Side-chain edits in a minibinder against a Filifactor alocis PF08974 domain protein

Target sequence: MGIIANYNYLSNKDLKELKTFYSEKNEAFKETEEVNSDVKISLDLDKMWDVLHFVLTGTSGSEPIKNNPLSEAILGVTFIEEVEEFLSYTEKVRIQDIVSALRHFDIETAMETFSMKECQIANLYPDIWNDKEETDEIKEELTDYFYKLKDFYQKILEVNGNVTITIC

Starting binder, 72 residues: DFRRDYRRLARRIERLFRELQRVMPPLAYIPLRIQHRRLMRQAERAGVSEDEMIELLRRVIERLEEILAYYR

A model of the two together, with the target as the first chain:
């Protein structure tokens, strides 16, 4: 059974509830009237979250990079450490910066230098990097997931939403 | 063959979770996902047999299908 990264839109109300149930870090988030009560925006990156983080930042997704919007795109900004499983969220104020960073990232150029050997050396999840016959398929998948990731955050920005991330 | 059966059931579970993510509110989906991960960890920690693992996955599928039916 694989470790799958899931991304979900959260309204301000949902984010407040998430914080209350799973974290007591802060409740100062002021609730505003949201038009987006029926909004459903989600993304499933499957098992590719670790290698995509590596492609975007040069390091494994096991090491979140603080104040790096490319790292935050994959792993989120604020981590709920009260649960054993990976759970994070990103508040709407940060979404524009993440969208901008994703827009400026050239996935096509990154894929020209993509290396299965580098992924193996970095010990990235999942352990598929010996199978060099899969290189072109993996590059195609990563490119597709990058565009889905970009589209996801663009949609979140358009509705002024928050994001929650589970990796489990 | 255990490996073949495991992969088949795991793919079914993965497909069910994708469907559930699309229809469930996030605050219902997230606990369900976490519960499933904990169940799988518990089974691994207990060292369940191959037959026990297959039966567990079948029961997970039944539960997820019931939940999906509720939200459809």
């Amino acid at each position: 059974m694989g470790i799958i990264a899931n991304y979900n839109y959260l309204s301000n109300k949902d984010l407040k509830e998430l914080k209350t149930f799973y974290s007591e870090k802060n409740e100062a988030f002021k609730e505003t009237e949201e038009v987006n009560s029926d909004v459903k925006i989600s993304l499933d990156l499957d098992k590719m979250w670790d290698v995509l983080h590596f492609v975007l930042t040069g390091t494994s997704g096991s090491e979140p990079i603080k104040n790096n919007p490319l790292s935050e795109a994959i792993l989120g900004v604020t981590f709920i450490e009260e649960v054993e499983e990976f759970l994070s969220y990103t508040e709407k104020v940060r979404i524009q910066d993440i969208v901008s960073a994703l827009r400026h990232f050239d996935i096509e150029t990154a894929m020209e230098t993509f290396s299965m050997k580098e992924c193996q050396i970095a010990n990235l999840y999942p352990d598929i990097w010996n199978d060099k016959e899969e290189t072109d398929e993996i590059k195609e998948e990563l490119t597709d997931y990058f565009y889905k990731l970009k589209d996801f955050y663009q949609k979140i920005l358009e509705v002024n939403g928050n994001v929650t991330i589970t990796i489990c | 063959d255990f490996r073949r059966d495991y992969r088949r059931l795991a793919r079914r579970i993965e497909r069910l979770f994708r469907e559930l993510q699309r229809v469930m509110p996030p605050l219902a989906y997230i606990p369900l996902r976490i519960q499933h991960r904990r169940l799988m960890r518990q089974a691994e920690r207990a060292g369940v047999s191959e037959d026990e693992m297959i039966e567990l996955l079948r029961r997970v599928i039944e539960r997820l299908e019931e939940i999906l039916a509720y939200y459809r």

The site centres on the target's strands, bordered by a helix, an acidic loop and both chain ends. The binder's first helix meets target Met1 and polar strand residues, while its second runs from target Leu18 across Leu87 and Thr166 to Glu85. All structures and outcomes here are predictions, without experimental confirmation. Each round edits the parent sequence, the best design so far. Edited residues are the binder's, and the partners named for them are the target's.

Round 1. Ala10→Gln/Tyr29→Leu/Ile30→Met/Ile34→Tyr changes residues touching, respectively, Met1, Asn6, the Leu87/Thr164/Thr166 patch and Glu85. The variant is expected to be a much weaker binder and is dropped. No reliable pose emerges, although three larger side chains could crowd the interface.

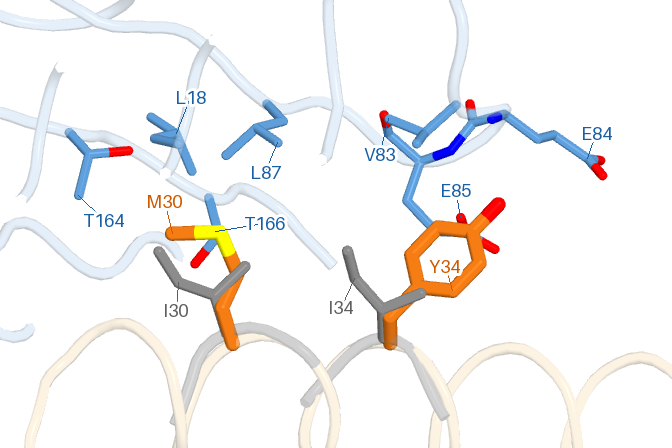
Ile30→Met/Ile34→Tyr overlaid on the parent's pose near target Glu85, Leu87 and Thr166, with old side chains gray, new ones orange and target residues blue. These views use one predicted model apiece and draw its polar contacts as dashes; the text goes by what most predictions agree on, which may be fewer bonds.

Round 2. In Arg22→Gln/Pro26→Val/Ile34→Phe, the arginine grazes Lys40, the proline lies against Asn8 and Leu10, and the isoleucine meets Glu85. A stronger binder is expected, and all three edits carry forward. Gln22 hydrogen-bonds to Ser42, Val26 retains Asn8, and Phe34 spans Glu85, Leu87, Thr166 and Cys168. The ring plausibly covers more nonpolar surface, though its contribution is not isolated.

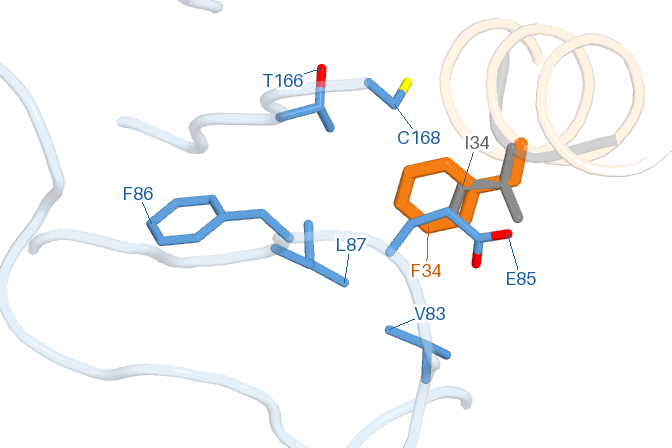
Ile34→Phe beside target Glu85, Leu87, Thr166 and Cys168.

Round 3. Pro31→Val/Phe34→Arg/Arg37→Leu replaces a proline brushing Tyr22, the new ring, and an arginine resting on Cys168. The expected binding is far weaker, so the parent stays. The placement is uncertain, but charge beside target Leu87 may be costly.

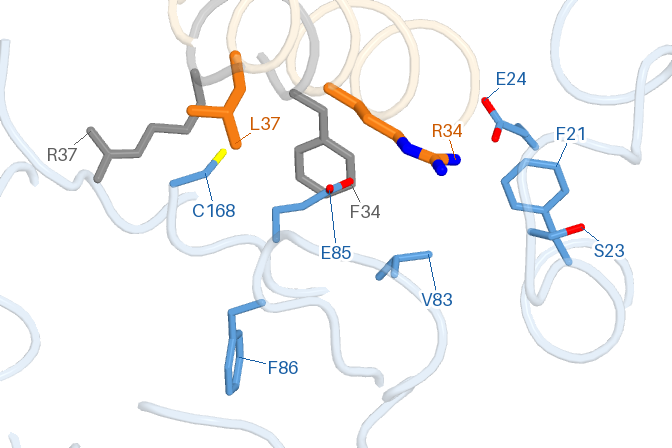
Phe34→Arg/Arg37→Leu near target Val83, Glu85 and Cys168.

Round 4. Ile30→Tyr/Phe34→Met/Arg37→Leu alters three residues covering the surface around Thr166 and Cys168. This too is expected to be a much weaker binder and is discarded. With no dependable pose, poor shape matching is only a guess, and the repeated Leu37 is also suspect.

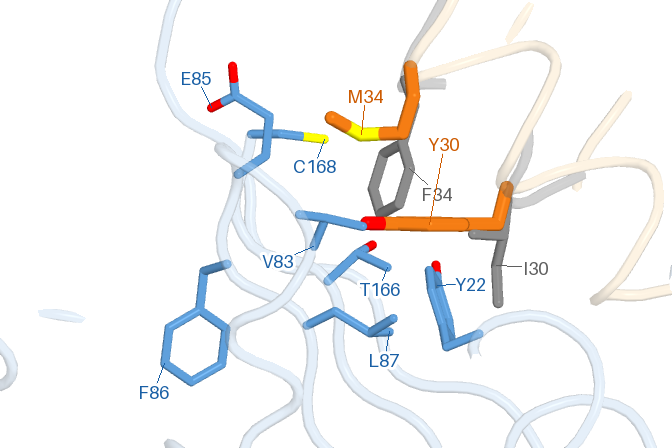
Phe34→Met/Ile30→Tyr near target Tyr22, Leu87 and Thr166.

Round 5. Phe34→Trp/Met40→Arg/Arg41→Lys changes the ring, a methionine against Met1, and an arginine salt-bridged to Glu84 and Glu85. Expected to be a weaker binder, it is rejected. Trp34 gains Val83 but loses Thr166, Arg40 still meets Met1, and Lys41 forms neither bridge. The larger ring may fit less well.

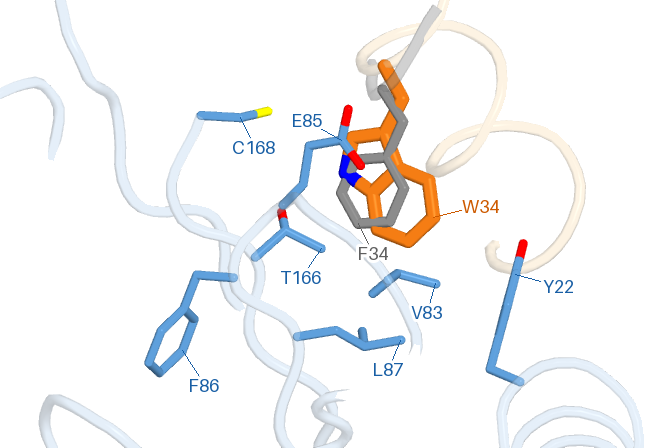
Phe34→Trp beside target Val83, Leu87 and Thr166.

Round 6. In Tyr6→Trp/Pro25→Ala/Arg33→Glu/Arg38→Tyr, Tyr6 and Arg33 hydrogen-bond to the backbones of Met1 and Cys168, Pro25 skims Lys40, and Arg38 pairs with Glu85. A much weaker binder is expected, leaving the parent unchanged. No convincing complex forms, perhaps because two positive charges vanish and a negative one appears near an acidic surface.

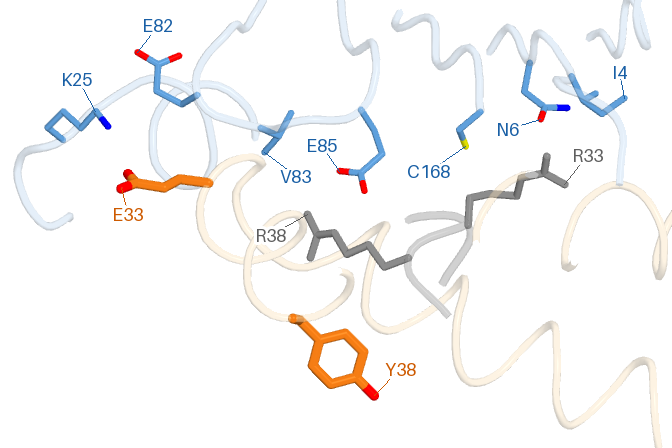
Arg38→Tyr/Arg33→Glu overlaid on the parent's pose near target Glu85 and Cys168.

Round 7. Tyr29→Asn/Arg37→Ser/Arg41→Lys/Leu57→Met replaces a tyrosine now only brushing Asn6 and Asn8, the arginines at Cys168 and Glu84/Glu85, and a leucine without steady contact. The result is expected to be a stronger binder and becomes the parent. Ser37 keeps Cys168 and Met57 grazes Met1, while Asn29 and Lys41 lack steady partners. These contacts do not explain the gain, but the salt bridges from binder position 41 appear dispensable.

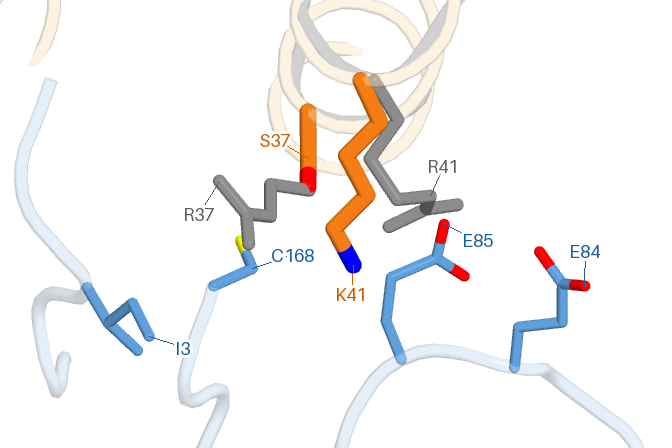
Arg37→Ser/Arg41→Lys near target Glu84, Glu85 and Cys168.

Round 8. In Ile13→Phe/Arg18→Lys/Met24→Asp/Met40→Val, Ile13 and, faintly, Met40 touch Met1, Arg18 pairs with Asp44, and Met24's backbone bonds to Lys40. The variant is set aside as an expected much weaker binder. It has no trustworthy pose, so the cause remains open.

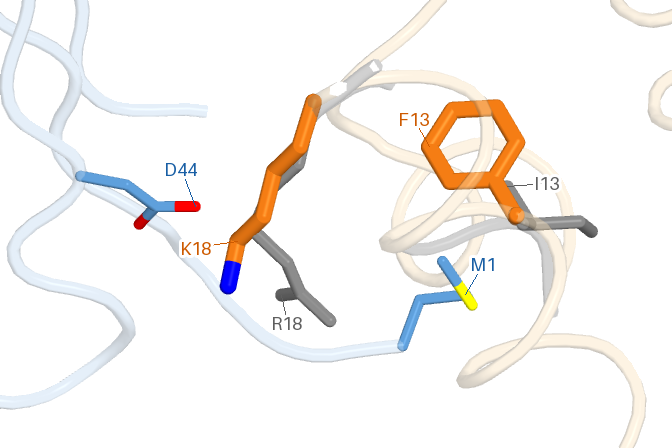
Arg18→Lys/Ile13→Phe overlaid on the parent's pose near target Met1 and Asp44.

Round 9. Ile30→Val/Ser37→His/Val48→Ile changes an isoleucine contacting Tyr22, Leu87 and Thr166, the serine at Cys168, and a loop valine with no steady partner. A weaker binder is expected, and the parent stands. His37 adds Glu85 and Ile48 gains nothing, while Val30 keeps only Thr166. Being one carbon shorter probably leaves the patch underfilled.

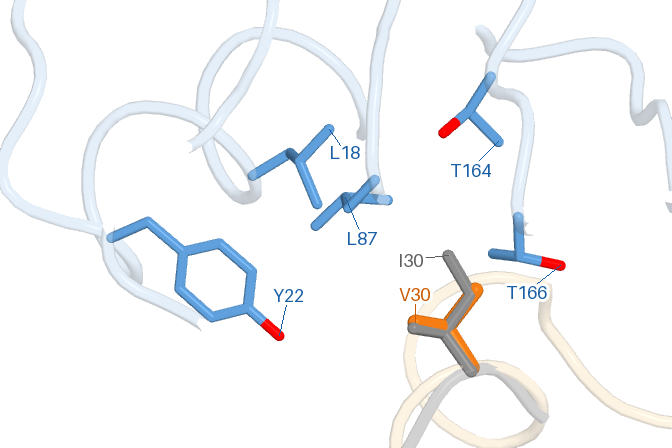
Ile30→Val beside target Tyr22, Leu87 and Thr166.

Round 10. Tyr6→Arg/Arg33→Leu/Phe34→Pro removes the hydrogen bond to Met1, light contacts around Cys168, and the ring on Leu87. Expected to be a far weaker binder, it is not kept. The binder adopts another pose, with Arg6 lacking a partner, Leu33 brushing Tyr22 and Val83, and Pro34 grazing Phe21. Proline, lacking a backbone NH, may disrupt the second helix.

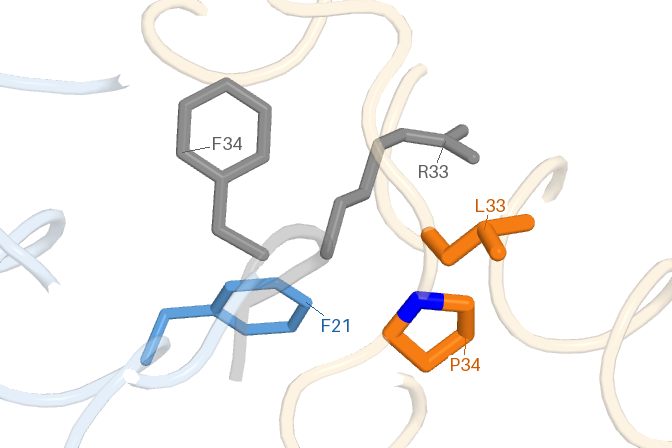
Phe34→Pro/Arg33→Leu near target Phe21, with the old binder overlaid on the new pose.

Round 11. In Gln21→Arg/Ile30→Val/Pro31→Ala/Met57→Leu, the glutamine engages Asn6, Asn8, Lys40 and Ser42, Ile30 covers its patch, and the others skim Tyr22 and Met1. The parent is retained, since this is expected to be a weaker binder. Arg21 bonds to Asn6 and Ser42 but loses Asn8 and Lys40, Val30 again keeps only Thr166, and Ala31 and Leu57 lose contact. Poorer fit at binder positions 21 and 30 could both contribute.

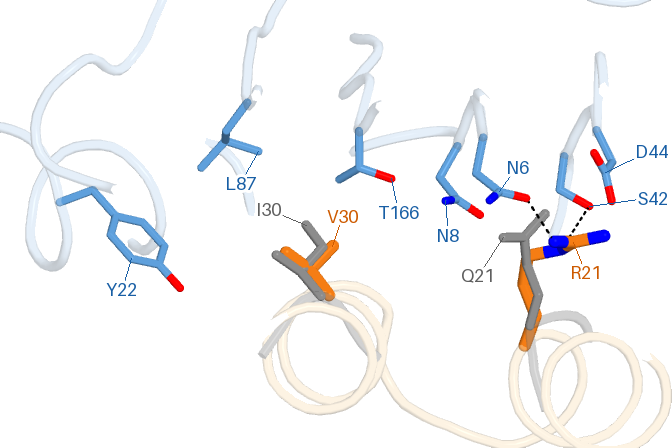
Gln21→Arg/Ile30→Val near target Asn6, Asn8, Ser42 and Thr166.

Round 12. Glu14→Gln/Arg33→Phe/Arg38→Gln neutralizes residues lying against Ile4, brushing Cys168 and salt-bridging Glu85, respectively. The expectation is a weaker binder, which is dropped. Gln14 hydrogen-bonds to Asp44 and Asp46, Phe33 meets Cys168, and Gln38 bonds to Glu85. These gains may not repay the lost positive charge.

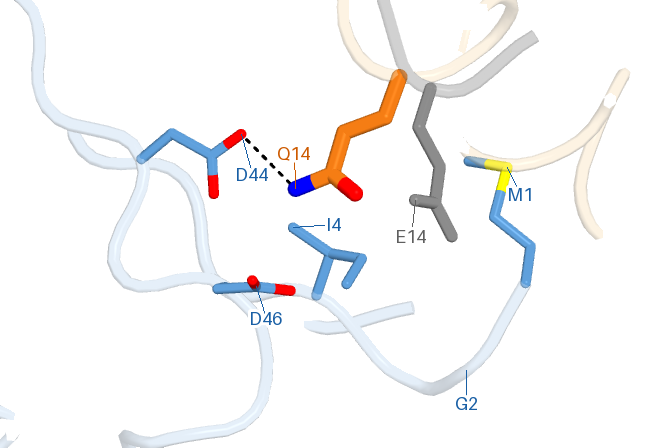
Glu14→Gln beside target Ile4, Asp44 and Asp46.

Round 13. Glu14→Val/Leu27→Phe/Phe34→Asn/Ser37→Lys alters contacts with Ile4, the helix at Asp14/Glu17/Leu18, the Leu87 patch and Cys168. It is expected to be a much weaker binder and goes no further. No pose is credible, though small, polar Asn34 seems ill suited to replace the ring.

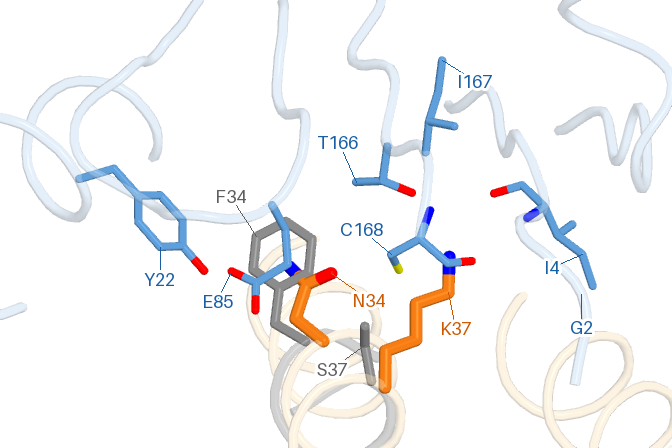
Phe34→Asn/Ser37→Lys overlaid on the parent's pose near target Glu85, Thr166 and Cys168.

Round 14. In Asn29→Phe/Pro31→Ala/His36→Phe, the asparagine has no steady partner, while the proline and histidine graze Tyr22 and Met1. A stronger binder is expected, and it becomes the parent. Phe29 rests on Asn6, Phe36 rests on Met1, and Ala31 still brushes Tyr22. The rings probably bury more surface, and alanine may steady the helix.

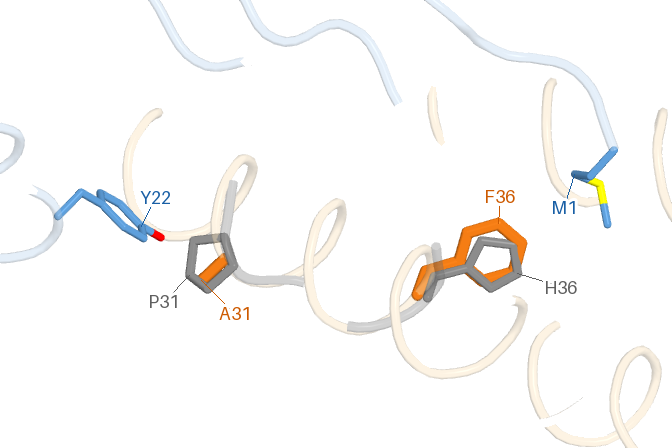
His36→Phe/Pro31→Ala near target Met1 and Tyr22.

Round 15. Tyr6→Glu/Ala10→Arg/Ala31→Trp/Arg33→Val changes two residues against Met1, the alanine near Tyr22, and an arginine again bonded to Cys168's backbone. This is expected to be a weaker binder, so the parent remains. Glu6 and Val33 lose their hydrogen bonds, Trp31 adds no contact, and Arg10 approaches Lys47. Lost bonds and charge repulsion are plausible causes.

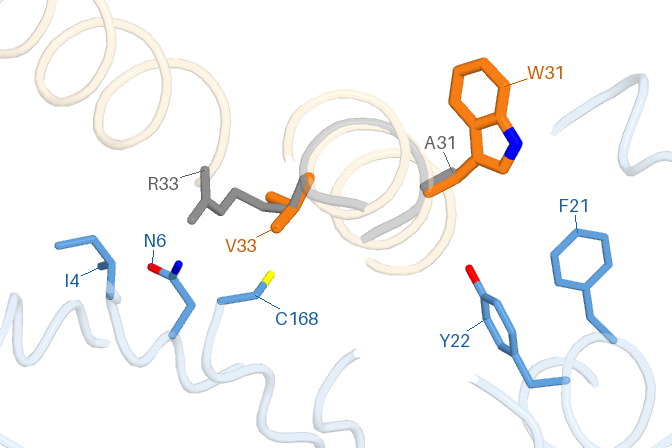
Arg33→Val/Ala31→Trp near target Tyr22 and Cys168.

Round 16. Gln21→Asn/Arg33→Leu/Phe34→Tyr edits the glutamine bonded across the strands, the arginine at Cys168, and the ring spanning Tyr22 and Leu87. An expected much weaker binder, it is rejected. Asn21 retains only Asn8 and Lys40, Leu33 loses its hydrogen bond, and Tyr34 bonds to Phe86's backbone but leaves Tyr22 and Leu87. Asparagine may be too short, and the hydroxyl may displace the ring.

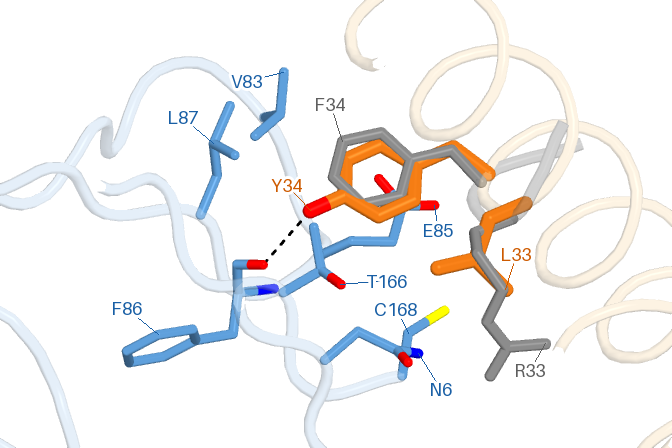
Phe34→Tyr/Arg33→Leu near target Phe86, Leu87 and Cys168.

Round 17. In Val26→His/Leu27→Phe/Phe34→Leu/Arg45→Met, Val26 touches Asn8 and Asp14, Leu27 lies along the target's helix, Phe34 covers its patch, and Arg45 grazes Glu84. A weaker binder is expected, and the edits are discarded. His26 bonds to Asn8 and Ile41's backbone, but Phe27 loses Asp14, Leu34 keeps only Tyr22 and Glu85, and Met45 loses contact. Reduced coverage likely outweighs the new bonds.

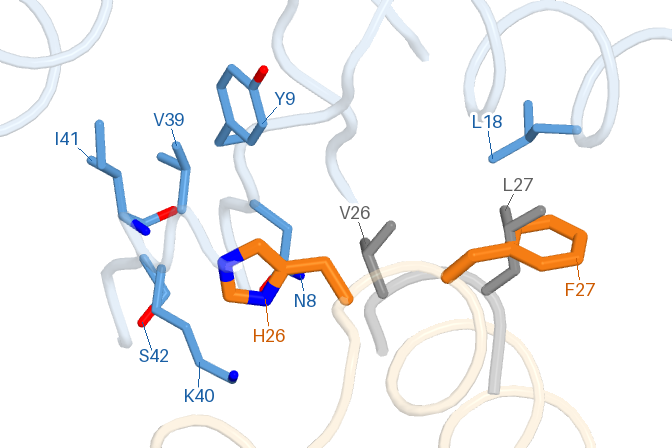
Val26→His/Leu27→Phe near target Asn8, Leu18 and Ile41.

The best design, from round 14, has a confidently predicted interface and is expected to be a much stronger binder than the start: DFRRDYRRLARRIERLFRELQQVMPVLAFIALRFQFSRLMKQAERAGVSEDEMIELMRRVIERLEEILAYYR

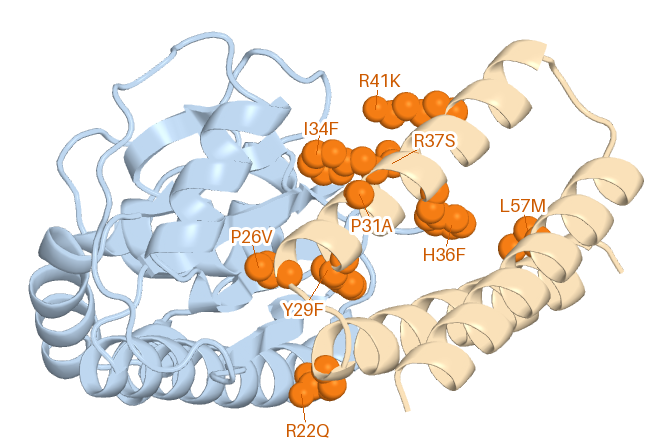
The final complex, with the target pale blue, the binder pale orange and side chains differing from the start as orange spheres.

Because edits come in groups, individual preferences remain inferences. The predictions favor a nonpolar second-helix face, with binder Phe34 and Ile30 covering target Tyr22, Leu87 and Thr166, Leu27 against Leu18, and phenylalanines at 29 and 36 against Asn6 and Met1. They favor binder Gln21 for hydrogen bonding to the strands, Tyr6 and Arg33 for the backbone at the target's two ends, and Arg38 opposite Glu85, while a small serine suffices at 37. They disfavor variants that shorten Ile30, resize Gln21, remove the charge at 33 or 38, or replace Phe34, even with another aromatic residue.